Side-chain swaps in a minibinder for 7,8-dihydroneopterin aldolase

The target is 7,8-dihydroneopterin aldolase from Bacteroidales.

Target sequence: MLIFTDKLTGMKGKIELQGMKFHAYHGVLPQETRVGGEFVVNLSFSMSHLRSLQTDNLADTISYAEVYELVKTEMEVPSQLLEHVAGRISAALKTHFPELSGLRLKISKKSPPLGGEVESASVILEDE

Starting binder sequence: SRLRRNLEILQEIFAEAEGNAEDQMYSVYYMLDNVLDAGDYSPDILRIVRTYFNRLSPEHQEILLRRVAARQ

Predicted complex (target, then binder):
């Protein structure tokens, strides 16, 4: 086995999916559950290893498309609490990608039905 | 259309919320957001929204007008 150069030693990488938009039915108000609303999912995670920096090999990275599809699947199932949706997404990602680490997941409900002008209400789950 | 279907649902929710002014305001809140998202300002659509908006208290009307202005 070749040990590759120390130029990459100590380097850390993250992968980020930002601005994933969904029309979904999370919430408790009849307007939310029957009409739905707009949600944005942002996530990031640590690269499990740095091999893809050198090899340009798809097998050496976590598929963005698979991550997106797992998020989409969970967003299609309504929950009352936004943190419950976040929990389901986190669990699905970690089950499908056991090597995934350093997850930061943010789910934002746009234009939440509060008594004031609020652009979004968000839940954040973060490893560690 | 999605907009017309949603407006029909919101009218039903408004009626079901009789006696709960805050819940009725949220129905009109969602009517306004759905119209703005769709960009459909046809006279019959605006007439529906205006009809329900006019049934709200002046206080709730003010909240919704600020909401619309903030979205612009």
């Amino acid at each position: 086995m070749l040990i590759f150069t120390d130029k990459l030693t100590g380097m850390k990488g993250k992968i980020e999916l930002q601005g994933m938009k969904f029309h979904a039915y999370h919430g408790v108000l009849p307007q939310e559950t029957r009409v739905g609303g707009e949600f944005v999912v942002n996530l990031s995670f640590s690269m499990s290893h740095l091999r893809s920096l050198q090899t340009d090999n798809l097998a050496d990275t976590i598929s963005y498309a698979e991550v997106y599809e797992l998020v989409k699947t969970e967003m299609e199932v309504p929950s009352q609490l936004l943190e419950h949706v976040a929990g389901r997404i986190s669990a699905a990602l970690k089950t499908h990608f056991p090597e995934l680490s350093g997850l930061r997941l943010k789910i934002s409900k746009k234009s939440p039905p509060l008594g004031g002008e609020v652009e979004s209400a968000s839940v954040i789950l973060e490893d560690e | 259309s999605r907009l017309r279907r949603n407006l029909e649902i919101l009218q039903e929710i408004f009626a079901e919320a009789e006696g709960n002014a805050e819940d009725q305001m949220y129905s009109v809140y969602y009517m306004l957001d759905n119209v703005l998202d769709a960009g459909d300002y046809s006279p019959d659509i605006l007439r529906i929204v205006r009809t329900y908006f006019n049934r709200l208290s002046p206080e709730h009307q003010e909240i919704l007008l600020r909401r619309v202005a903030a979205r612009q």

All structures and outcomes here are computed predictions, and none has been measured in an experiment.

Design 1. With the starting binder as the baseline, what does Y30F in its second helix do?

Result: Predicted affinity is higher, and this design becomes the baseline. Y30 rests against the target's Q31, whereas F30 also reaches the target's E32 and P113. The swap removes only a hydroxyl, which suggests that a fully nonpolar ring settles more easily among these residues.

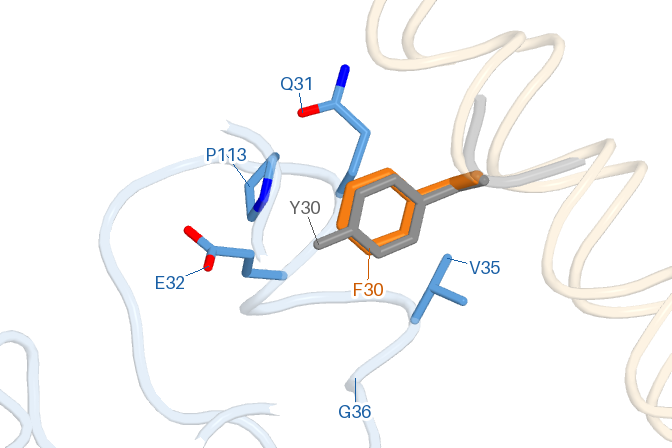
Y30F, with the old side chain in gray, the new one in orange and target residues Q31, E32, V35, G36 and P113 in blue. The close-ups each come from a single predicted structure, whose polar contacts are dashed; some don't hold up in repeat predictions, and the text doesn't count them.

Design 2. What happens when F30R puts a positive charge at the same binder position?

Result: Predicted binding is reduced, so F30 stays. Arginine gives up the ring's packing for hydrogen bonds to the target backbone at Q31 and G36. Nearby, the binder's Y29 loses its backbone hydrogen bonds to the target, while the binder's D33 gains a bond to target S111. The new polar contacts apparently do not repay what is lost.

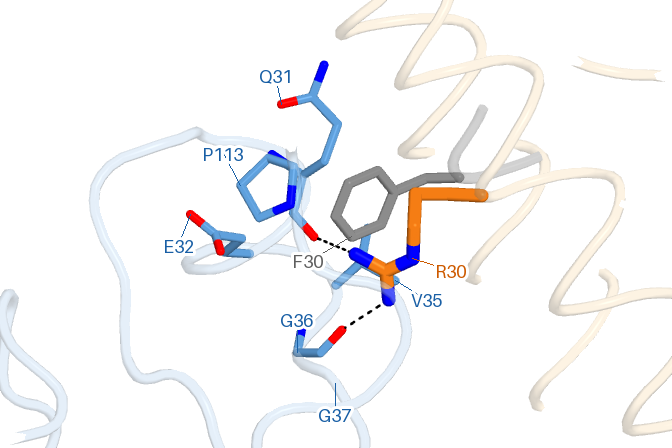
F30R beside target residues Q31, E32, G36 and P113.

Design 3. How does I13L, in the binder's first helix, compare with the baseline?

Result: Predicted binding is essentially unchanged, and I13 is retained. Leucine still meets the target's P30 and Q31 but no longer its R34, which also loses a salt bridge with the binder's E16. Those contacts with R34 seem dispensable in this setting.

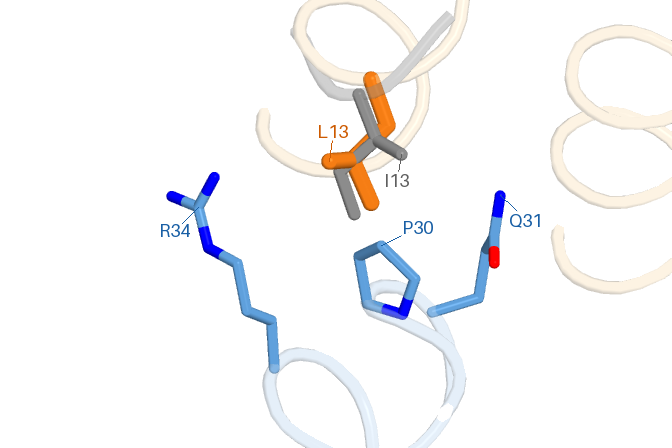
I13L with target residues P30, Q31 and R34.

Design 4. What follows from S27A+F30Y, both in the binder's second helix?

Result: Predicted affinity is far lower, and neither swap is kept. Alanine cannot make the hydrogen bond from S27 to the target's Q31, and Y30 lacks the contact F30 has with target E32. The binder's D23 also loses its backbone hydrogen bond with Q31, and its Y26 leaves target L29. Design 1 already shows a cost for tyrosine at position 30. Removing the serine hydroxyl probably adds to it, though S27A is not tested alone.

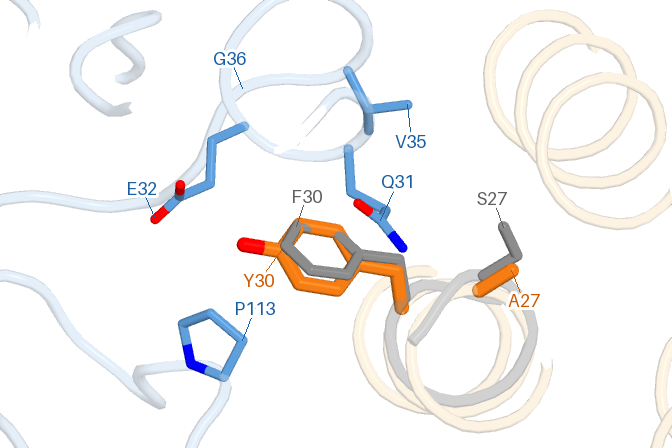
S27A+F30Y near target residues Q31, E32, V35 and P113.

Design 5. In the binder's fourth helix, what is the effect of I63Q?

Result: Predicted affinity stays about level, so the baseline keeps I63. Isoleucine only grazes the target's G115, while glutamine forms a hydrogen bond to that residue's backbone. Such a bond may gain little because both partners must give up bonds to water to form it.

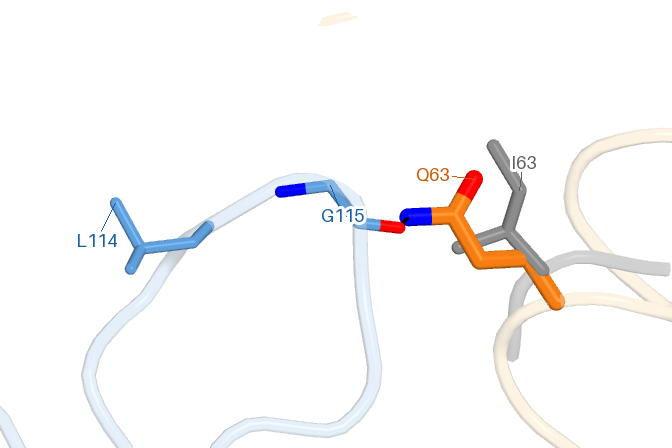
I63Q next to target residues L114 and G115.

Design 6. How does the binder fare with an aromatic ring in its first helix, through I13Y?

Result: Predicted binding is greatly reduced, and the swap is dropped. I13 lies against the target's P30, Q31 and R34, but with tyrosine the binder cannot be placed reliably, so there are no new contacts to read. Since leucine is tolerated, the ring may simply be too bulky for this spot.

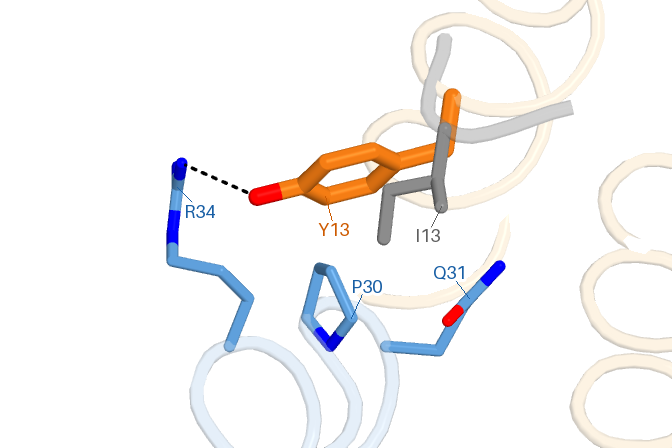
I13Y alongside target residues P30, Q31 and R34.

Design 7. What does N6D, also in the binder's first helix, do?

Result: There is no clear change in predicted binding, and N6 remains. Asparagine and aspartate have nearly the same shape, and both lean on the target's V35. That contact appears indifferent to the added charge.

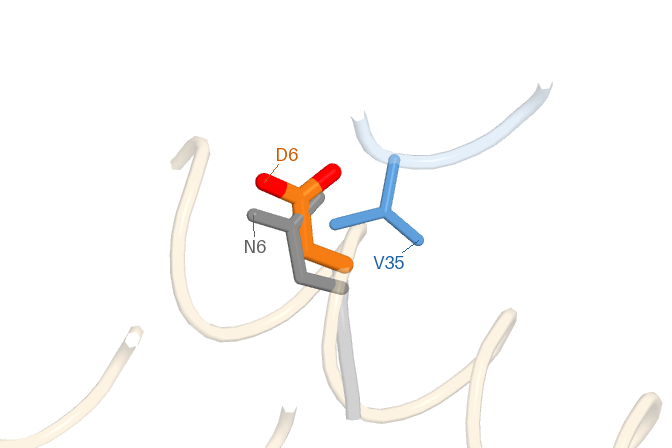
N6D beside the target's V35.

Design 8. What happens when I9E trades a hydrophobic side chain in that helix for an acidic one?

Result: Predicted affinity is about the same, so I9 stays. Glutamate preserves the packing against the target's R34 and V35 and adds a salt bridge to R34. The charge pairing may roughly offset the cost of partly shielding a carboxylate from water.

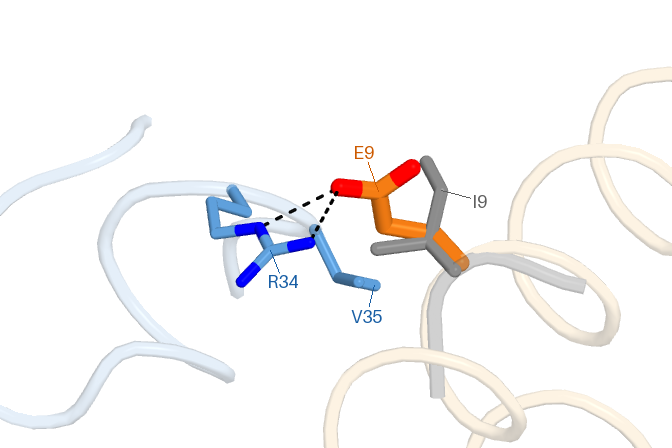
I9E with target residues R34 and V35.

Design 9. How does N34M, in the binder's second helix, affect the prediction?

Result: Predicted binding is effectively unchanged, and the swap is not carried forward. Asparagine and methionine each merely brush the target's V35. This position probably lies too far toward the rim for a more hydrophobic side chain to matter.

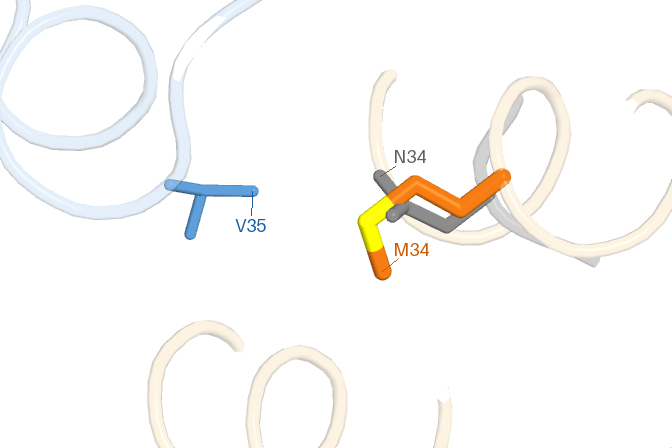
N34M near the target's V35.

Design 10. What comes of D23L, near the start of the same helix?

Result: Predicted binding is improved, and L23 joins the baseline. The backbone hydrogen bond with the target's Q31 survives the swap, and leucine adds packing against the target's P30. A hydrocarbon side chain is plausibly a better neighbor than a carboxylate for the nonpolar proline ring.

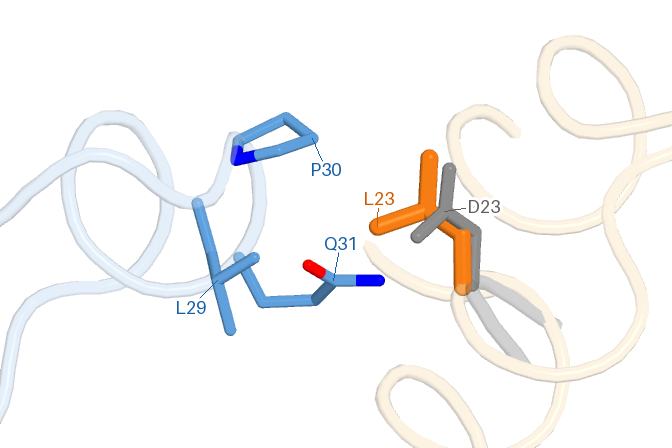
D23L with target residues L29, P30 and Q31.

Design 11. What does L10W+Y29Q, spanning the binder's first and second helices, do?

Result: Predicted affinity is much lower, and the baseline stands. Before the swaps, L10 sits against the target's Q31 and V35, while Y29 contacts the target loop from S111 to P113 through packing and backbone hydrogen bonds. Afterward, no trustworthy arrangement of the complex emerges. Crowding by tryptophan is one possibility, but the effects of the two swaps cannot be separated.

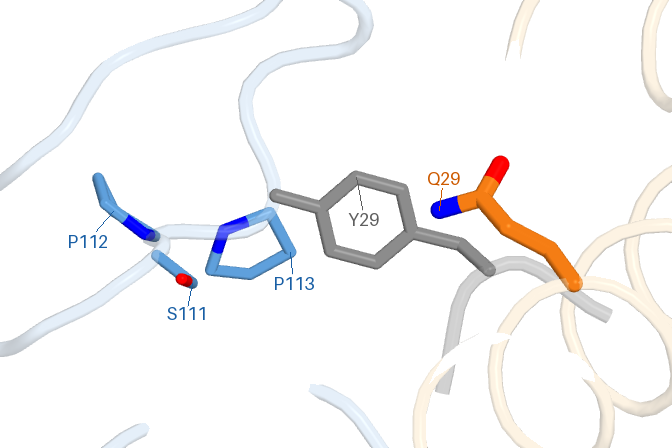
The Y29Q swap with target residues S111, P112 and P113.

Design 12. How does the binder respond to L10M on its own?

Result: Predicted binding is sharply reduced, so L10 is kept. Methionine touches the same target residues as leucine, Q31 and V35, so the contacts do not explain the drop. The site may depend on leucine's compact, branched shape.

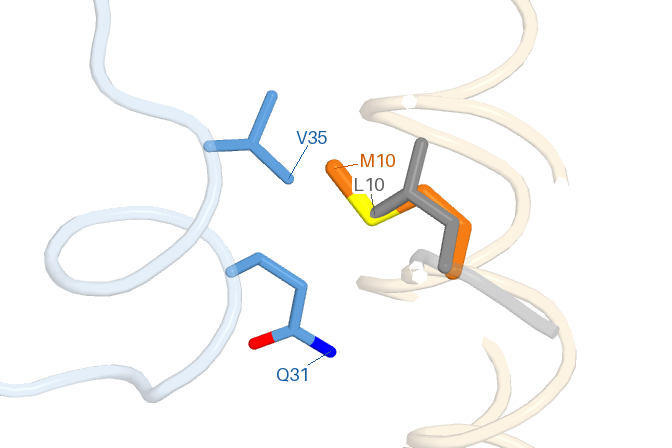
L10M next to target residues Q31 and V35.

Design 13. What is the outcome of S27I in the binder's second helix?

Result: Predicted affinity is far lower, and S27 stays. Serine hydrogen bonds to the target's Q31, whereas the isoleucine design yields no dependable model of the complex. Isoleucine is larger and has no hydroxyl, so it could both remove the bond and crowd Q31.

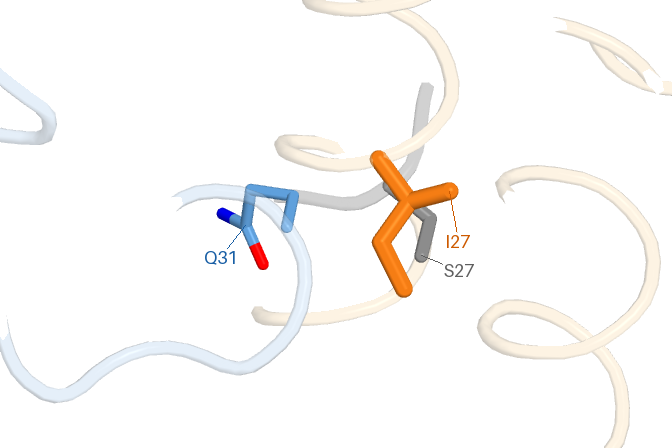
S27I beside the target's Q31.

Design 14. Back at binder position 13, what does I13M do?

Result: Predicted affinity is lower, leaving I13 in place. Methionine still meets the target's P30, Q31 and R34, but contacts shift elsewhere. The binder's R2 reaches target H23, and its N6 and F30 make new contacts with target V35. Meanwhile, binder L23 leaves P30, and binder Y26 loses its hydrogen bond to the backbone of target P113. The longer side chain may nudge the whole binder into a less favorable position.

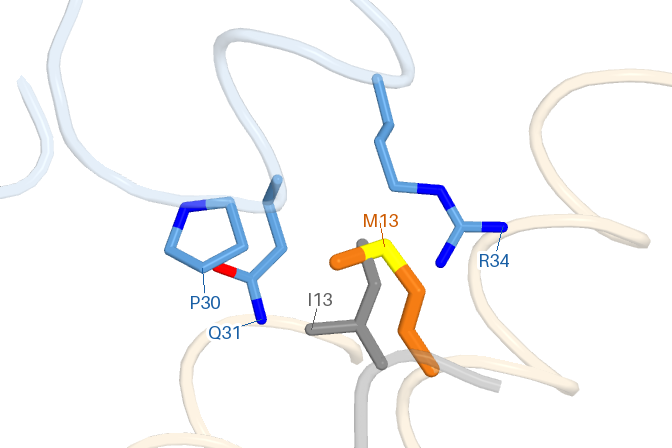
I13M among target residues P30, Q31 and R34.

Design 15. How does Y26L, in the binder's second helix, compare with the baseline?

Result: Predicted binding is reduced, and Y26 is retained. Tyrosine lies against the target's L29 and P113 and hydrogen bonds to the P113 backbone, while leucine keeps only the contact with target L29. The binder's Y29 loses its bond to target P112, and its R67 exchanges a bond to target S111 for bonds to the backbone of L114 and G116. Leucine seems to lack the reach and the hydroxyl needed to hold this loop.

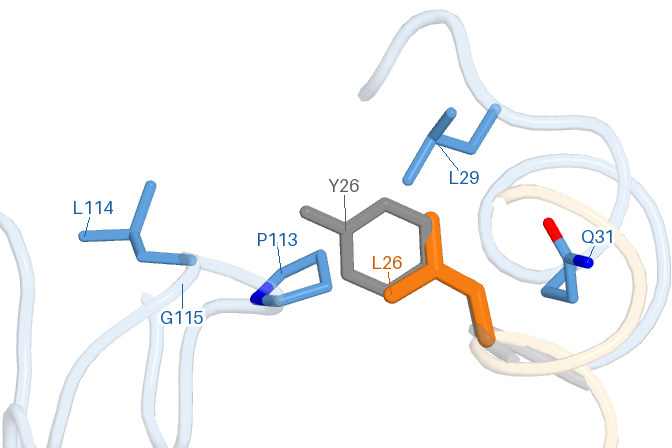
Y26L with target residues L29, Q31, P113, L114 and G115.

Design 16. What follows from Y29L+A70H, in the binder's second and fourth helices?

Result: Predicted affinity is higher, and both swaps enter the baseline. Leucine at binder position 29 gives up tyrosine's hydrogen bonds to the backbone of target S111 and P112 and only skims that loop. H70 rests on the target's E119, where A70 meets E117.

Elsewhere, the binder's Y26 gains packing with target L114, its F30 with target V35, and its D33 hydrogen bonds to target S111, although its L23 slips off target P30. A smaller residue at position 29 may let its neighbors settle closer, but neither swap is tested alone, so the credit belongs to the pair.

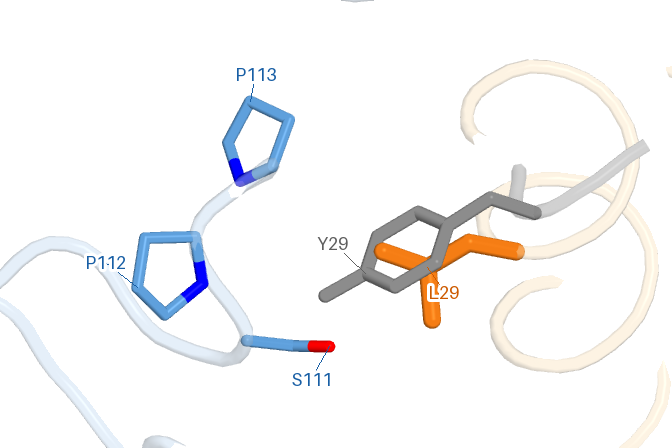
The Y29L swap beside target residues S111, P112 and P113.

Design 17. What does Y26L do to the binder on this new baseline?

Result: Predicted binding is greatly reduced, so Y26 again stays. Here tyrosine packs with the target's L29, P113 and L114 and hydrogen bonds to the backbone of P113 and G115. Leucine retains only the P113 packing, and the bond from binder D33 to target S111 disappears. The penalty exceeds that in design 15, perhaps because the binder no longer has Y29 to share the hold on the loop.

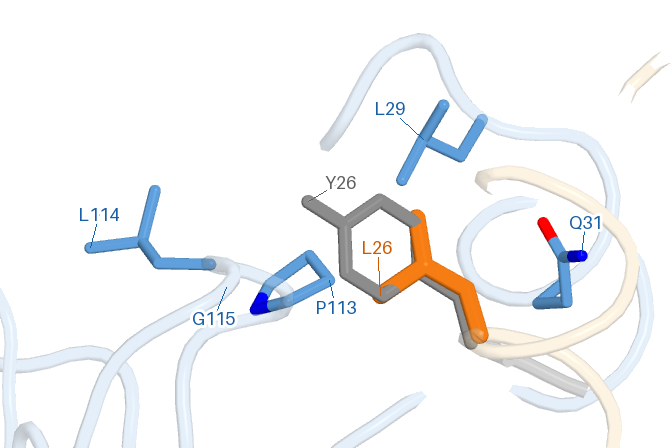
Y26L on the new baseline, near target residues L29, Q31, P113, L114 and G115.

Design 18. What happens when N6D+E12K alters the charges along the binder's first helix?

Result: Predicted affinity is much lower, and both swaps are discarded. D6 still touches the target's V35, but K12 loses glutamate's salt bridge to target R34 and finds no lasting partner. The binder's F30 also comes away from V35. N6D alone is neutral in design 7, albeit on an earlier baseline, so the likelier cause is E12K, which places a positive charge near the arginine.

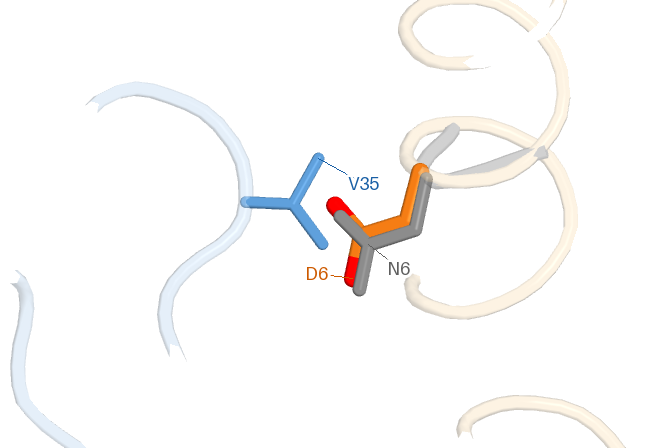
The N6D swap with the target's V35.

Design 19. What is the effect of adding a methyl group to the binder with S27T?

Result: Predicted binding is reduced, and serine is kept. Threonine preserves the hydrogen bond to the target's Q31, but the neighboring binder residue Y26 loses its bond to the backbone of target P113. The extra methyl may disturb a close fit, which would agree with the larger loss for isoleucine.

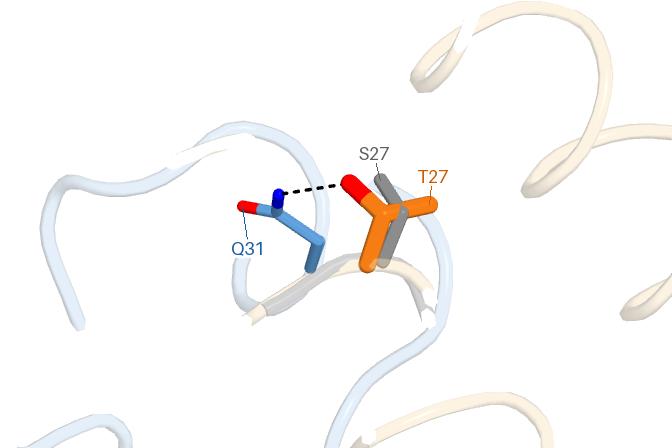
S27T next to the target's Q31.

The best binder overall is design 16, which carries D23L+Y29L+Y30F+A70H. Its predicted affinity is far higher than that of the start, and its interface is modelled with confidence.

Final binder sequence: SRLRRNLEILQEIFAEAEGNAELQMYSVLFMLDNVLDAGDYSPDILRIVRTYFNRLSPEHQEILLRRVAHRQ

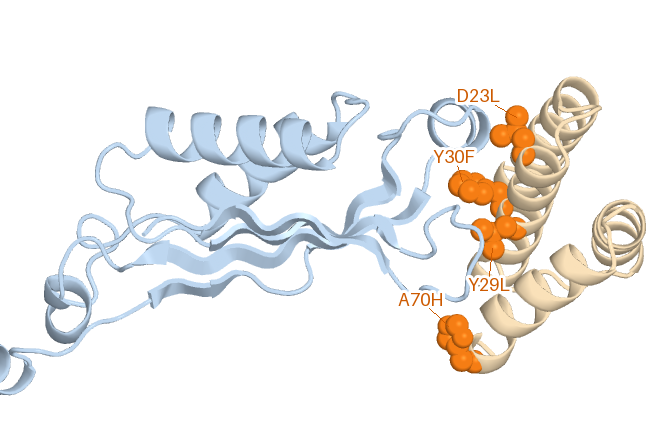
The final complex, with the target in pale blue, the binder in pale orange and side chains that differ from the start as orange spheres.

The predictions favor a binder that holds two parts of this target together, the helical stretch from P30 to V35 and the loop from S111 to E119. Against the helical stretch, the binder's first helix does best with leucine at position 10, isoleucine or leucine at 13 and, probably, an acidic residue at 12 to pair with target R34. In the second helix, position 27 calls for serine, which is small and hydrogen bonds to target Q31, and leucine is preferred over aspartate at 23.

Two aromatic binder residues bridge toward the loop. F30 supplies a nonpolar ring between the target's helical stretch and P113, while Y26 combines packing with hydrogen bonds to the loop backbone. The binder's L29 and H70 are favored as a pair, and its D33 and R67 add hydrogen bonds to the loop, though neither is tested by a swap.

The predictions disfavor methionine at binder position 10, methionine or tyrosine at 13, leucine at 26, a branched side chain at 27, tyrosine or arginine at 30 and, most likely, a positive charge at 12. Single swaps at binder positions 6, 9, 34 and 63 make little difference, even those that add a hydrogen bond or salt bridge. Predicted binding appears to depend more on side chains that fit closely around the target's Q31 and P113 than on extra polar contacts.